Binder design against a FAS1-like dehydratase domain

A phenylalanine sits midway along a strand of this target, a FAS1-like dehydratase domain-containing protein from Chloroflexota, at a site that also takes in neighbouring helices and an acidic loop. The binder is a 94-residue minibinder. All structures and binding effects here are predictions and may be mistaken.

Target sequence: MSMTAGETVPQAALDMIGKDLVPPMTFEVEKGAIRRLAEAIEDLNPLYLDPDYARKSKHGTIIAPLLMVTTLGAPELQAALMTKIPVGPKKNGIVRGFEVEFFRPLKAGDVVTVSCKVEKIEGKESKLGFMVNITTVRTFTNQKGELIARETMAAARW

Starting binder: MRLSVEFELDEDDGAFIVRLRKDGREFEFVFDLDNGEVKVYYENGDVDDEVRREIIQAFRVFAYFMGPREEMFLAMRLVKKFFDDDDDFFDFDD

The two are predicted to dock like this:
């Protein structure tokens, strides 16, 4: 138990609200990556694996499993959440969850630009001590400028 | 379509809690890591085959995304055990 009466979120952390947590990044979506994910999650849907089947579908090509889009740039985001927000001498961190709104399927051959902004930083007293809760918003945009998905992620440091 | 997943590790009770919400329906899985049991709570109605597949897919994708965390590995094994009577829930060996 930590008694942290009077502790607040450092101003340097609050100054990050509205700013990029990581620089925008670009990823090409390859059929091999789609196949590897489909196999790893054991979802062998022919929309992911069979080009002829996918070509005949309403999508016209191979698509990815729904949540693949969130894997794009995820290691960079996790590293940044642990190292780039000046929350003081806190050694712990956890992802508390995420919410994804999907607008378009992710397709083989897409070139996806991922941006990530800090949406909110809030402090809260807890049984684990003073916690800094961080909300980020990532957007995933294809090569035509169309929105594929938007992800809101919640993390905590303490 | 909206999909949300929330995670909670209750270290005092040895429980790992996953709350999945899809299109307004909420499911809560409580994994008792000490006793190897799973309790499933959900709002109104039965878990039909479509929802069951989405739950399984969400856990599979999450495990892939989060990497080899011991709590998540154990939770995946317990989810498999919970759905052992269902042919759609196989092969979470790690």
């Amino acid at each position: 138990m930590s008694m942290t009466a009077g502790e607040t979120v450092p101003q340097a952390a609050l100054d990050m609200i509205g700013k990029d947590l990581v620089p925008p990044m670009t990823f090409e979506v390859e059929k091999g990556a789609i196949r590897r994910l489909a196999e790893a999650i054991e979802d062998l849907n022919p929309l992911y694996l069979d080009p002829d089947y996918a070509r005949k579908s309403k999508h016209g090509t191979i698509i990815a499993p729904l949540l693949m889009v969130t894997t794009l740039g995820a290691p960079e985001l996790q590293a940044a959440l642990m190292t780039k927000i000046p929350v003081g001498p806190k050694k712990n961190g956890i992802v508390r969850g995420f919410e994804v709104e999907f607008f378009r399927p992710l397709k083989a051959g897409d070139v996806v630009t991922v941006s990530c902004k800090v949406e909110k930083i809030e402090g809260k007293e807890s049984k684990l001590g003073f916690m800094v809760n961080i909300t980020t918003v990532r957007t995933f945009t294809n090569q035509k400028g169309e929105l594929i998905a938007r992800e809101t992620m919640a993390a905590a440091r303490w | 379509m909206r999909l949300s997943v929330e995670f909670e590790l209750d270290e005092d009770d040895g429980a790992f809690i996953v709350r999945l919400r899809k299109d307004g329906r909420e499911f809560e899985f409580v994994f008792d890591l000490d006793n190897g049991e799973v309790k499933v709570y959900y709002e109104n109605g039965d878990v039909d085959d479509e929802v069951r597949r989405e739950i399984i897919q969400a856990f599979r994708v999450f495990a892939y995304f989060m990497g080899p965390r011991e709590e998540m590995f154990l939770a995946m094994r317990l989810v498999k055990k919970f759905f052992d009577d269902d042919d759609d829930f196989f092969d979470f060996d790690d």

The binder's first strand starts out paired with the target strand around that phenylalanine, F98, making backbone hydrogen bonds to target R96, F98, V100 and F102. Its first helix lies against target L37, A40, I41, L67 and A74. Each trial makes replacements in the best binder so far, called the incumbent. Replacements come in groups, so any one residue's share in an outcome is an inference.

Trial 1. Relative to the incumbent, R2E/F90H is predicted to make a poorer binder. R2, on the first strand, forms a salt bridge with target E101, while F90, in the third helix, only grazes target E42. The variant has no reliable pose, so its contacts are unknown. Repulsion between the new glutamate and target E99 and E101 is a plausible cause. The starting design remains the incumbent.

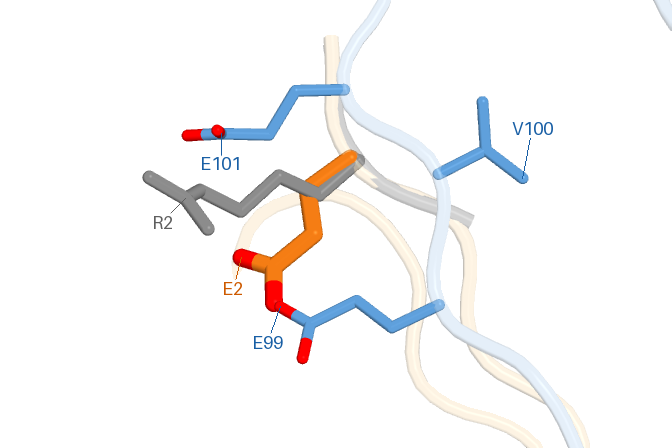
R2E beside target E99, V100 and E101, with the old side chain gray, the new one orange and the target's residues blue. Dashes in these pictures mark polar contacts in a single prediction; the description keeps to bonds found in a majority of the models.

Trial 2. With Y64E/F65K/M66Q in place, predicted binding is far stronger than for the incumbent. In the first helix, Y64 gives up packing on target L37 and A40, and E64 only brushes target T71 and Q78. Where F65 rested on target A74, K65 lies on target F98, hydrogen-bonds to the T70 backbone and forms a salt bridge with E151, despite nearby R138. M66 had no lasting contact, whereas Q66 packs on target V95 and hydrogen-bonds to its backbone. Both K65 and Q66 seem to profit from a polar tip on a chain long enough to pack. All three replacements are carried forward.

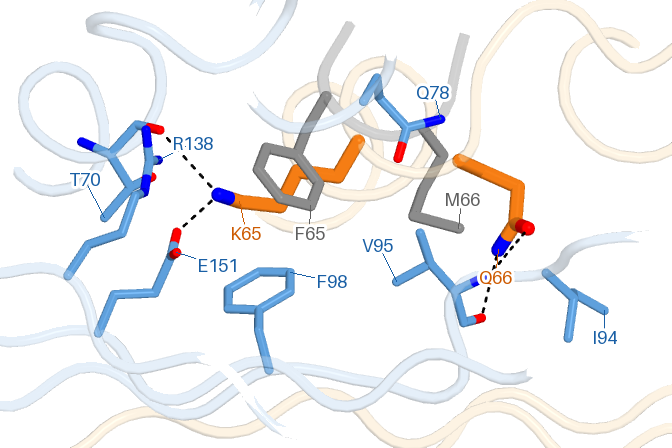
F65K and M66Q with target T70, V95, F98, R138 and E151, the old binder laid onto the new pose.

Trial 3. Under R53M/A58V/E64L, modelled binding is worse. R53 had packed on target D43, and A58 and E64 had made only glancing contacts. None of the new first-helix side chains holds on to the target. The pose shifts, and binder Q57 loses target I41 and its hydrogen bond to the L67 backbone. The added hydrophobic surface apparently finds no partner, and the incumbent stays.

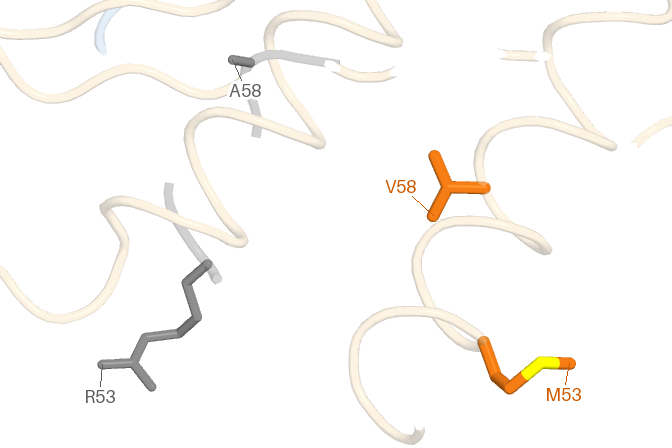
R53M and A58V, the old binder laid onto the new pose, with no target residue near enough to draw.

Trial 4. Introduced into the incumbent, E6Y/Q57L/K65E is a predicted setback. Position 6, on the first strand, skims target R96 and G97 either way. Q57 had packed on target I41, P65 and L67 and hydrogen-bonded to the L66 and L67 backbone, which a leucine side chain cannot do. K65E would put an acid where the lysine met target E151. The binder takes a different pose in which neither L57 nor E65 engages, and the variant is dropped.

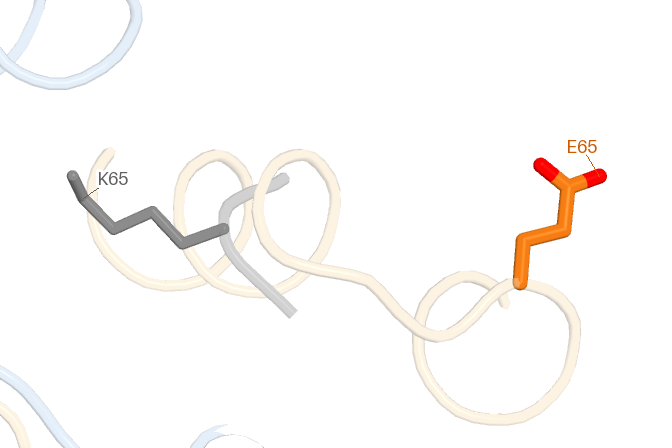
K65E, the old binder laid onto the new pose, with no target residue in drawing range.

Trial 5. The binder carrying R2H/A58G/R60K underperforms the incumbent in predicted binding. H2 packs on target E99 and E101 but lacks the arginine's salt bridges to them. In the first helix, G58 and K60 lose faint contacts with target L67 and with A40 and I41, respectively, and the pose changes. Lost charge pairing may contribute, as may a glycine loosening the helix. Nothing is kept.

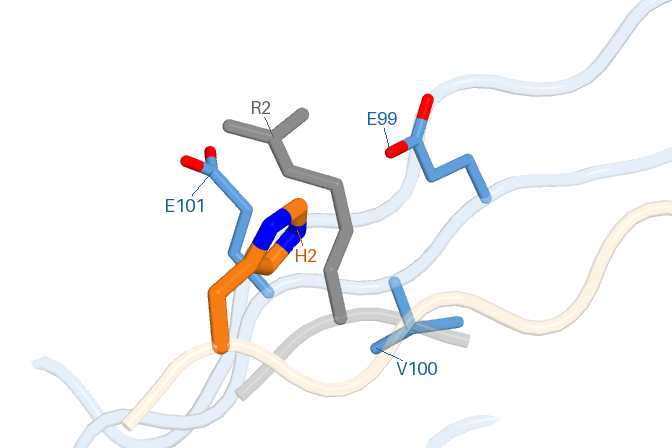
R2H next to target E99, V100 and E101.

Trial 6. The Q66S/G67N mutant is expected to bind less avidly than the incumbent. Serine, probably too short to stand in for glutamine, loses the packing and hydrogen bond at target V95 and only skims G93. In the loop after the first helix, N67 loses the glycine's light touch on target Q78. The pose shifts, taking binder R53 off target D43 and Q57 off I41. The incumbent stands.

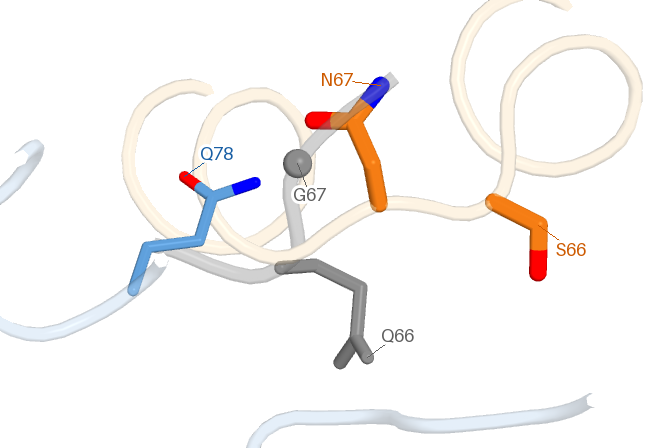
Q66S and G67N with target Q78, the old binder laid onto the new pose.

Trial 7. Relative to the incumbent, V5F/E11V/E64S makes a far poorer binder in the prediction. On the first strand, F5 keeps the valine's backbone pairing and packing with target F98. Loop residue V11 gains contact with target L128, S64 loses the slight contact with target T71 and Q78, and binder F7 leaves target I94. These modest changes do not explain so large a drop. The variant is discarded.

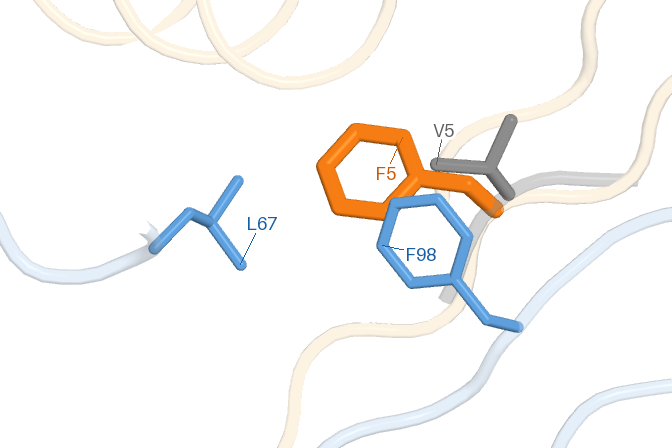
V5F with target L67 and F98.

Trial 8. With R2Y/F7W in place, computed binding is weaker than for the incumbent. W7 keeps the phenylalanine's strand pairing and packing on target I94, and adds packing on R96 and a hydrogen bond to the V95 backbone. Y2 rests on target E99 but forms no salt bridge. Glutamate, histidine and tyrosine at position 2 have each appeared in losing variants, which suggests that the positive charge matters. Neither replacement is kept.

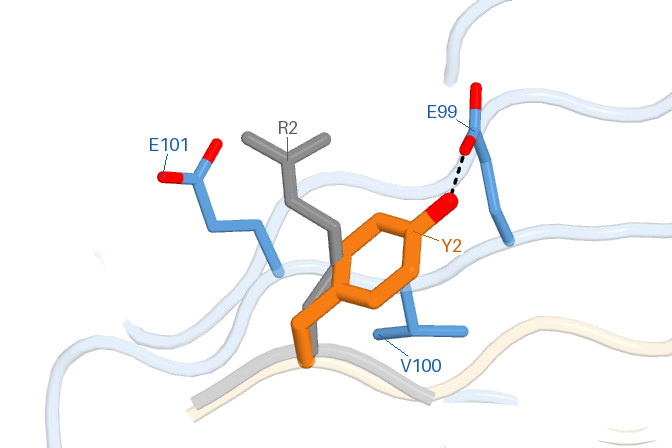
R2Y alongside target E99, V100 and E101.

Trial 9. Under F62D/K65R, predicted binding is worse. F62 and K65, both in the first helix, had packed on target F98. In the variant's different pose, neither D62 nor R65 has a stable contact. Aspartate is a poor partner for an aromatic ring, and arginine may not fit where lysine does, but the trial cannot separate these effects. The incumbent is unchanged.

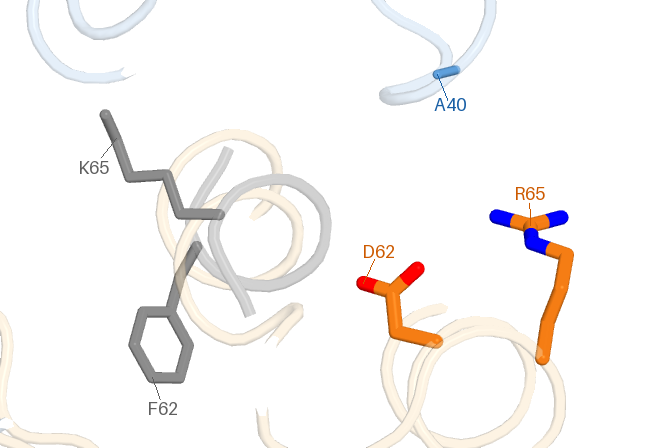
K65R and F62D with target A40, the old binder laid onto the new pose.

Trial 10. Introduced into the incumbent, M1N/P68D is a predicted improvement. At the N terminus, N1 keeps the backbone hydrogen bond with target F102 but loses the methionine's packing on L66. Loop position 68 has no regular contact before or after. Binder F62 picks up target V95, but the contacts offer no clear reason for the gain. Both replacements are carried forward.

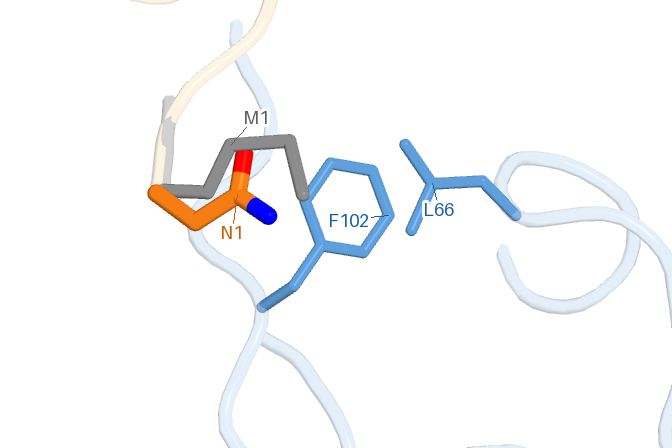
M1N near target L66 and F102.

Trial 11. The binder carrying L3I/R53H/G67A falls far short of the incumbent in modelled binding. Locally, each replacement adds something. I3, on the first strand, extends its packing from target L67 to L66 and F102. H53 stays on target D43 and hydrogen-bonds to the I41 and E42 backbone, and A67 presses on target Q78 and M82. Elsewhere, binder F7 loses target I94, F62 loses F98, and K80 loses its salt bridge with E42. A side chain at 67 may disturb the loop or the binder's seating, though that is not isolated. The variant is set aside.

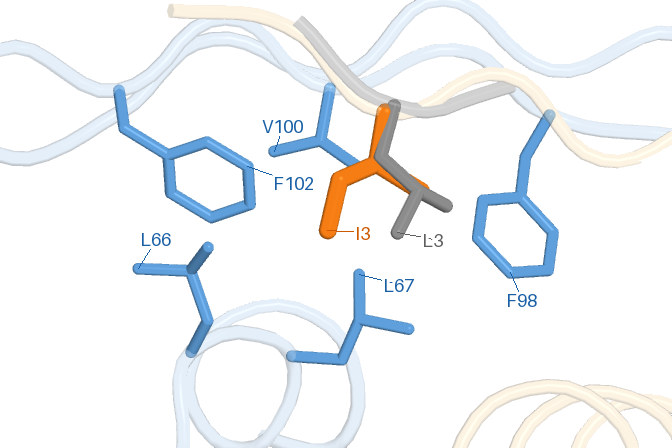
L3I among target L66, L67, F98, V100 and F102.

Trial 12. The R53K/E64L/K65L mutant is expected to bind less avidly than the incumbent. K53 adds a salt bridge with target D43, L64 packs on target T71, and L65 nestles against target A74, V95, F98 and M153. However, leucine cannot reproduce the lysine's hydrogen bonds to target T70 or its salt bridge with E151, and binder R60 and V61 lose contacts too. Hydrophobic packing at 65 seems not to repay those polar interactions. The incumbent stays.

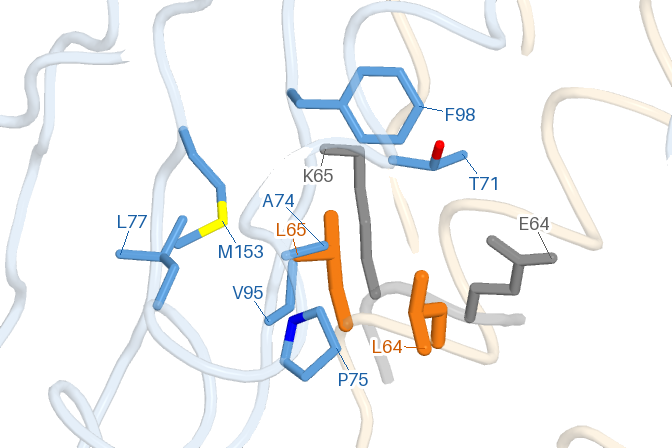
K65L and E64L with target T71, A74, V95, F98 and M153.

Trial 13. Relative to the incumbent, K22Y/I56A is predicted to make a far poorer binder. K22, on the second strand, only grazes target L66, while I56, in the first helix, packs on target I41. No trustworthy pose emerges for the variant. Alanine probably leaves I41 uncovered, although the bulky tyrosine could also be responsible. Both replacements are dropped.

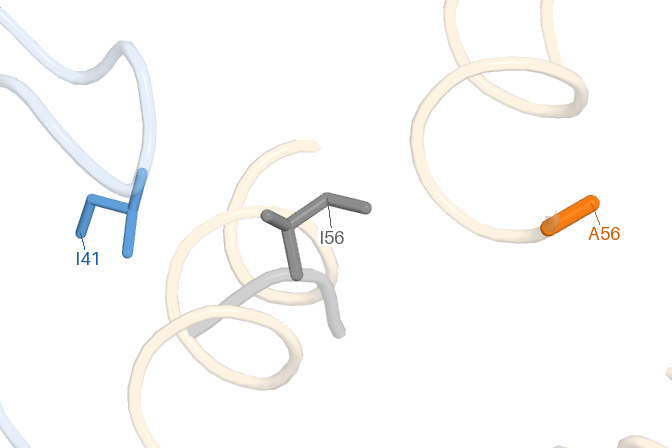
I56A with target I41, the variant laid onto the earlier design's pose.

Trial 14. With F7Y/E54L in place, computed binding is stronger than for the incumbent. Y7 keeps the backbone pairing with target R96, but its packing moves from I94 and R96 to V95, G97 and F98. In the first helix, L54 brushes target L66, where glutamate had no steady partner. Binder V61 now meets target T70 and F98, while F62 leaves F98. The gain may come from repacking around F98 or from removing a charge beside target leucines. This variant becomes the incumbent.

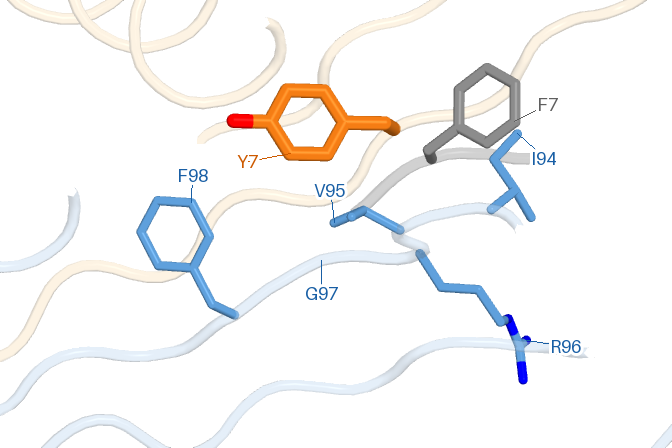
F7Y along target I94, V95, R96, G97 and F98.

Trial 15. Under L3I/R53H/I56L, predicted binding is better. I3 adds target L66 to its packing on L67 and F102. H53 trades the arginine's salt bridge with target D43 for hydrogen bonds to D43 and the E42 backbone. L56 keeps target I41 and reaches E42. Binder R52 gains a salt bridge with target E42, and L54 settles on L67. L3I and R53H also appeared in trial 11, which casts suspicion on G67A there, although the background differs. All three replacements are carried forward.

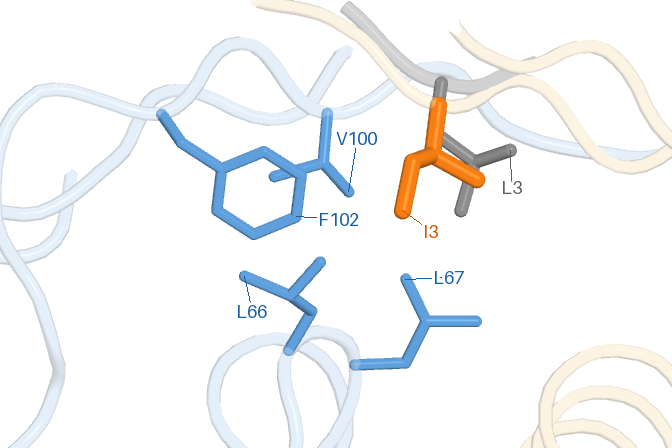
L3I against target L66, L67, V100 and F102.

Trial 16. Introduced into the incumbent, E11D/G67A/F83L is a large predicted setback. Loop position 11 remains without a partner. A67 again packs on target Q78, and L83, in the second helix, newly touches target E42. As in trial 11, binder K80 loses its salt bridge with E42, and here F62 also leaves target V95. The repetition points toward G67A without proving it. The incumbent stands.

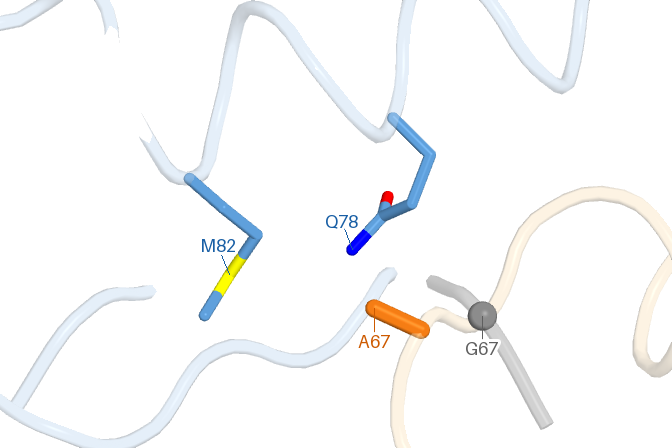
G67A with target Q78 and M82, the old binder laid onto the new pose.

Trial 17. The binder carrying K22V/F62M/G67A trails the incumbent in predicted binding. V22 loses a marginal contact with target L66, and M62 keeps target V95 while adding F98. Binder Y7, perhaps displaced by the methionine, moves off target V95, G97 and F98 onto I94. A67 only skims target Q78, so if alanine is harmful here, loop geometry is a likelier reason than crowding. Nothing is kept.

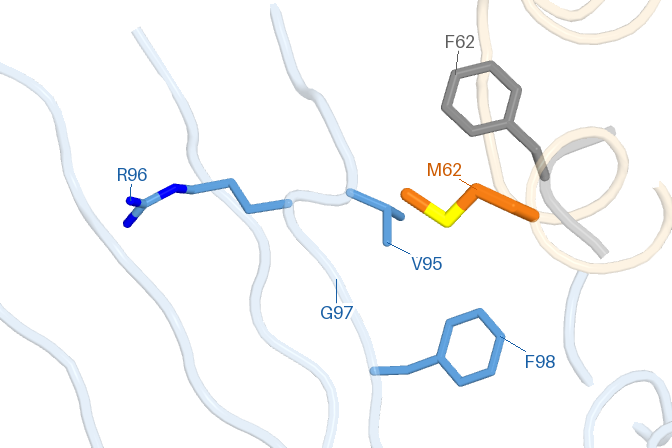
F62M beside target V95, R96, G97 and F98.

The best design overall comes from trial 15 and carries M1N/L3I/F7Y/R53H/E54L/I56L/Y64E/F65K/M66Q/P68D. It has a confidently modelled interface and is predicted to bind far better than the start.

Final binder: NRISVEYELDEDDGAFIVRLRKDGREFEFVFDLDNGEVKVYYENGDVDDEVRHLILQAFRVFAEKQGDREEMFLAMRLVKKFFDDDDDFFDFDD

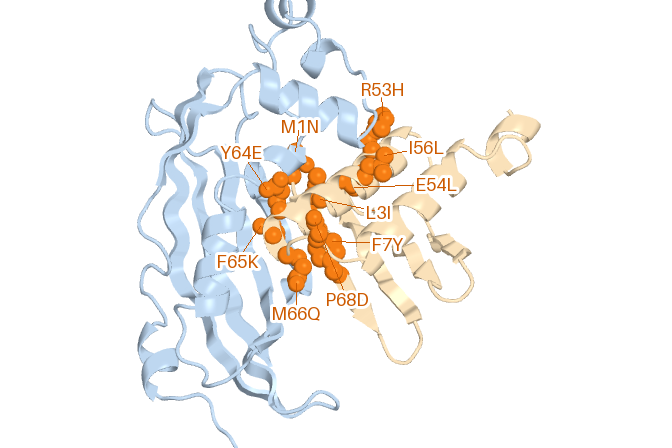
The whole final complex, target pale blue and binder pale orange, with side chains that differ from the start as orange spheres.

The predictions favor a binder that pairs its first strand with the target from R96 to F102. Along that strand they favor arginine at 2 for target E99 and E101, an aliphatic residue at 3 for L66 and L67, and valine at 5 and tyrosine at 7 for F98. On the first helix, they favor lysine at 65 to cross target F98 and reach T70 and E151, with glutamines at 57 and 66 to hydrogen-bond to the target backbone at L67 and V95. Hydrophobic residues at 54, 56, 61 and 62 cover target L67, I41, F98 and V95, while R52, H53 and K80 give polar partners to target E42 and D43.

On the evidence of grouped replacements, the predictions argue against removing the charge at 2, replacing K65, shortening 56 or 66, putting an acid at 62, or swapping glycine 67 for alanine or asparagine. Extra packing is a poor guide on this target when it costs a hydrogen bond or salt bridge elsewhere.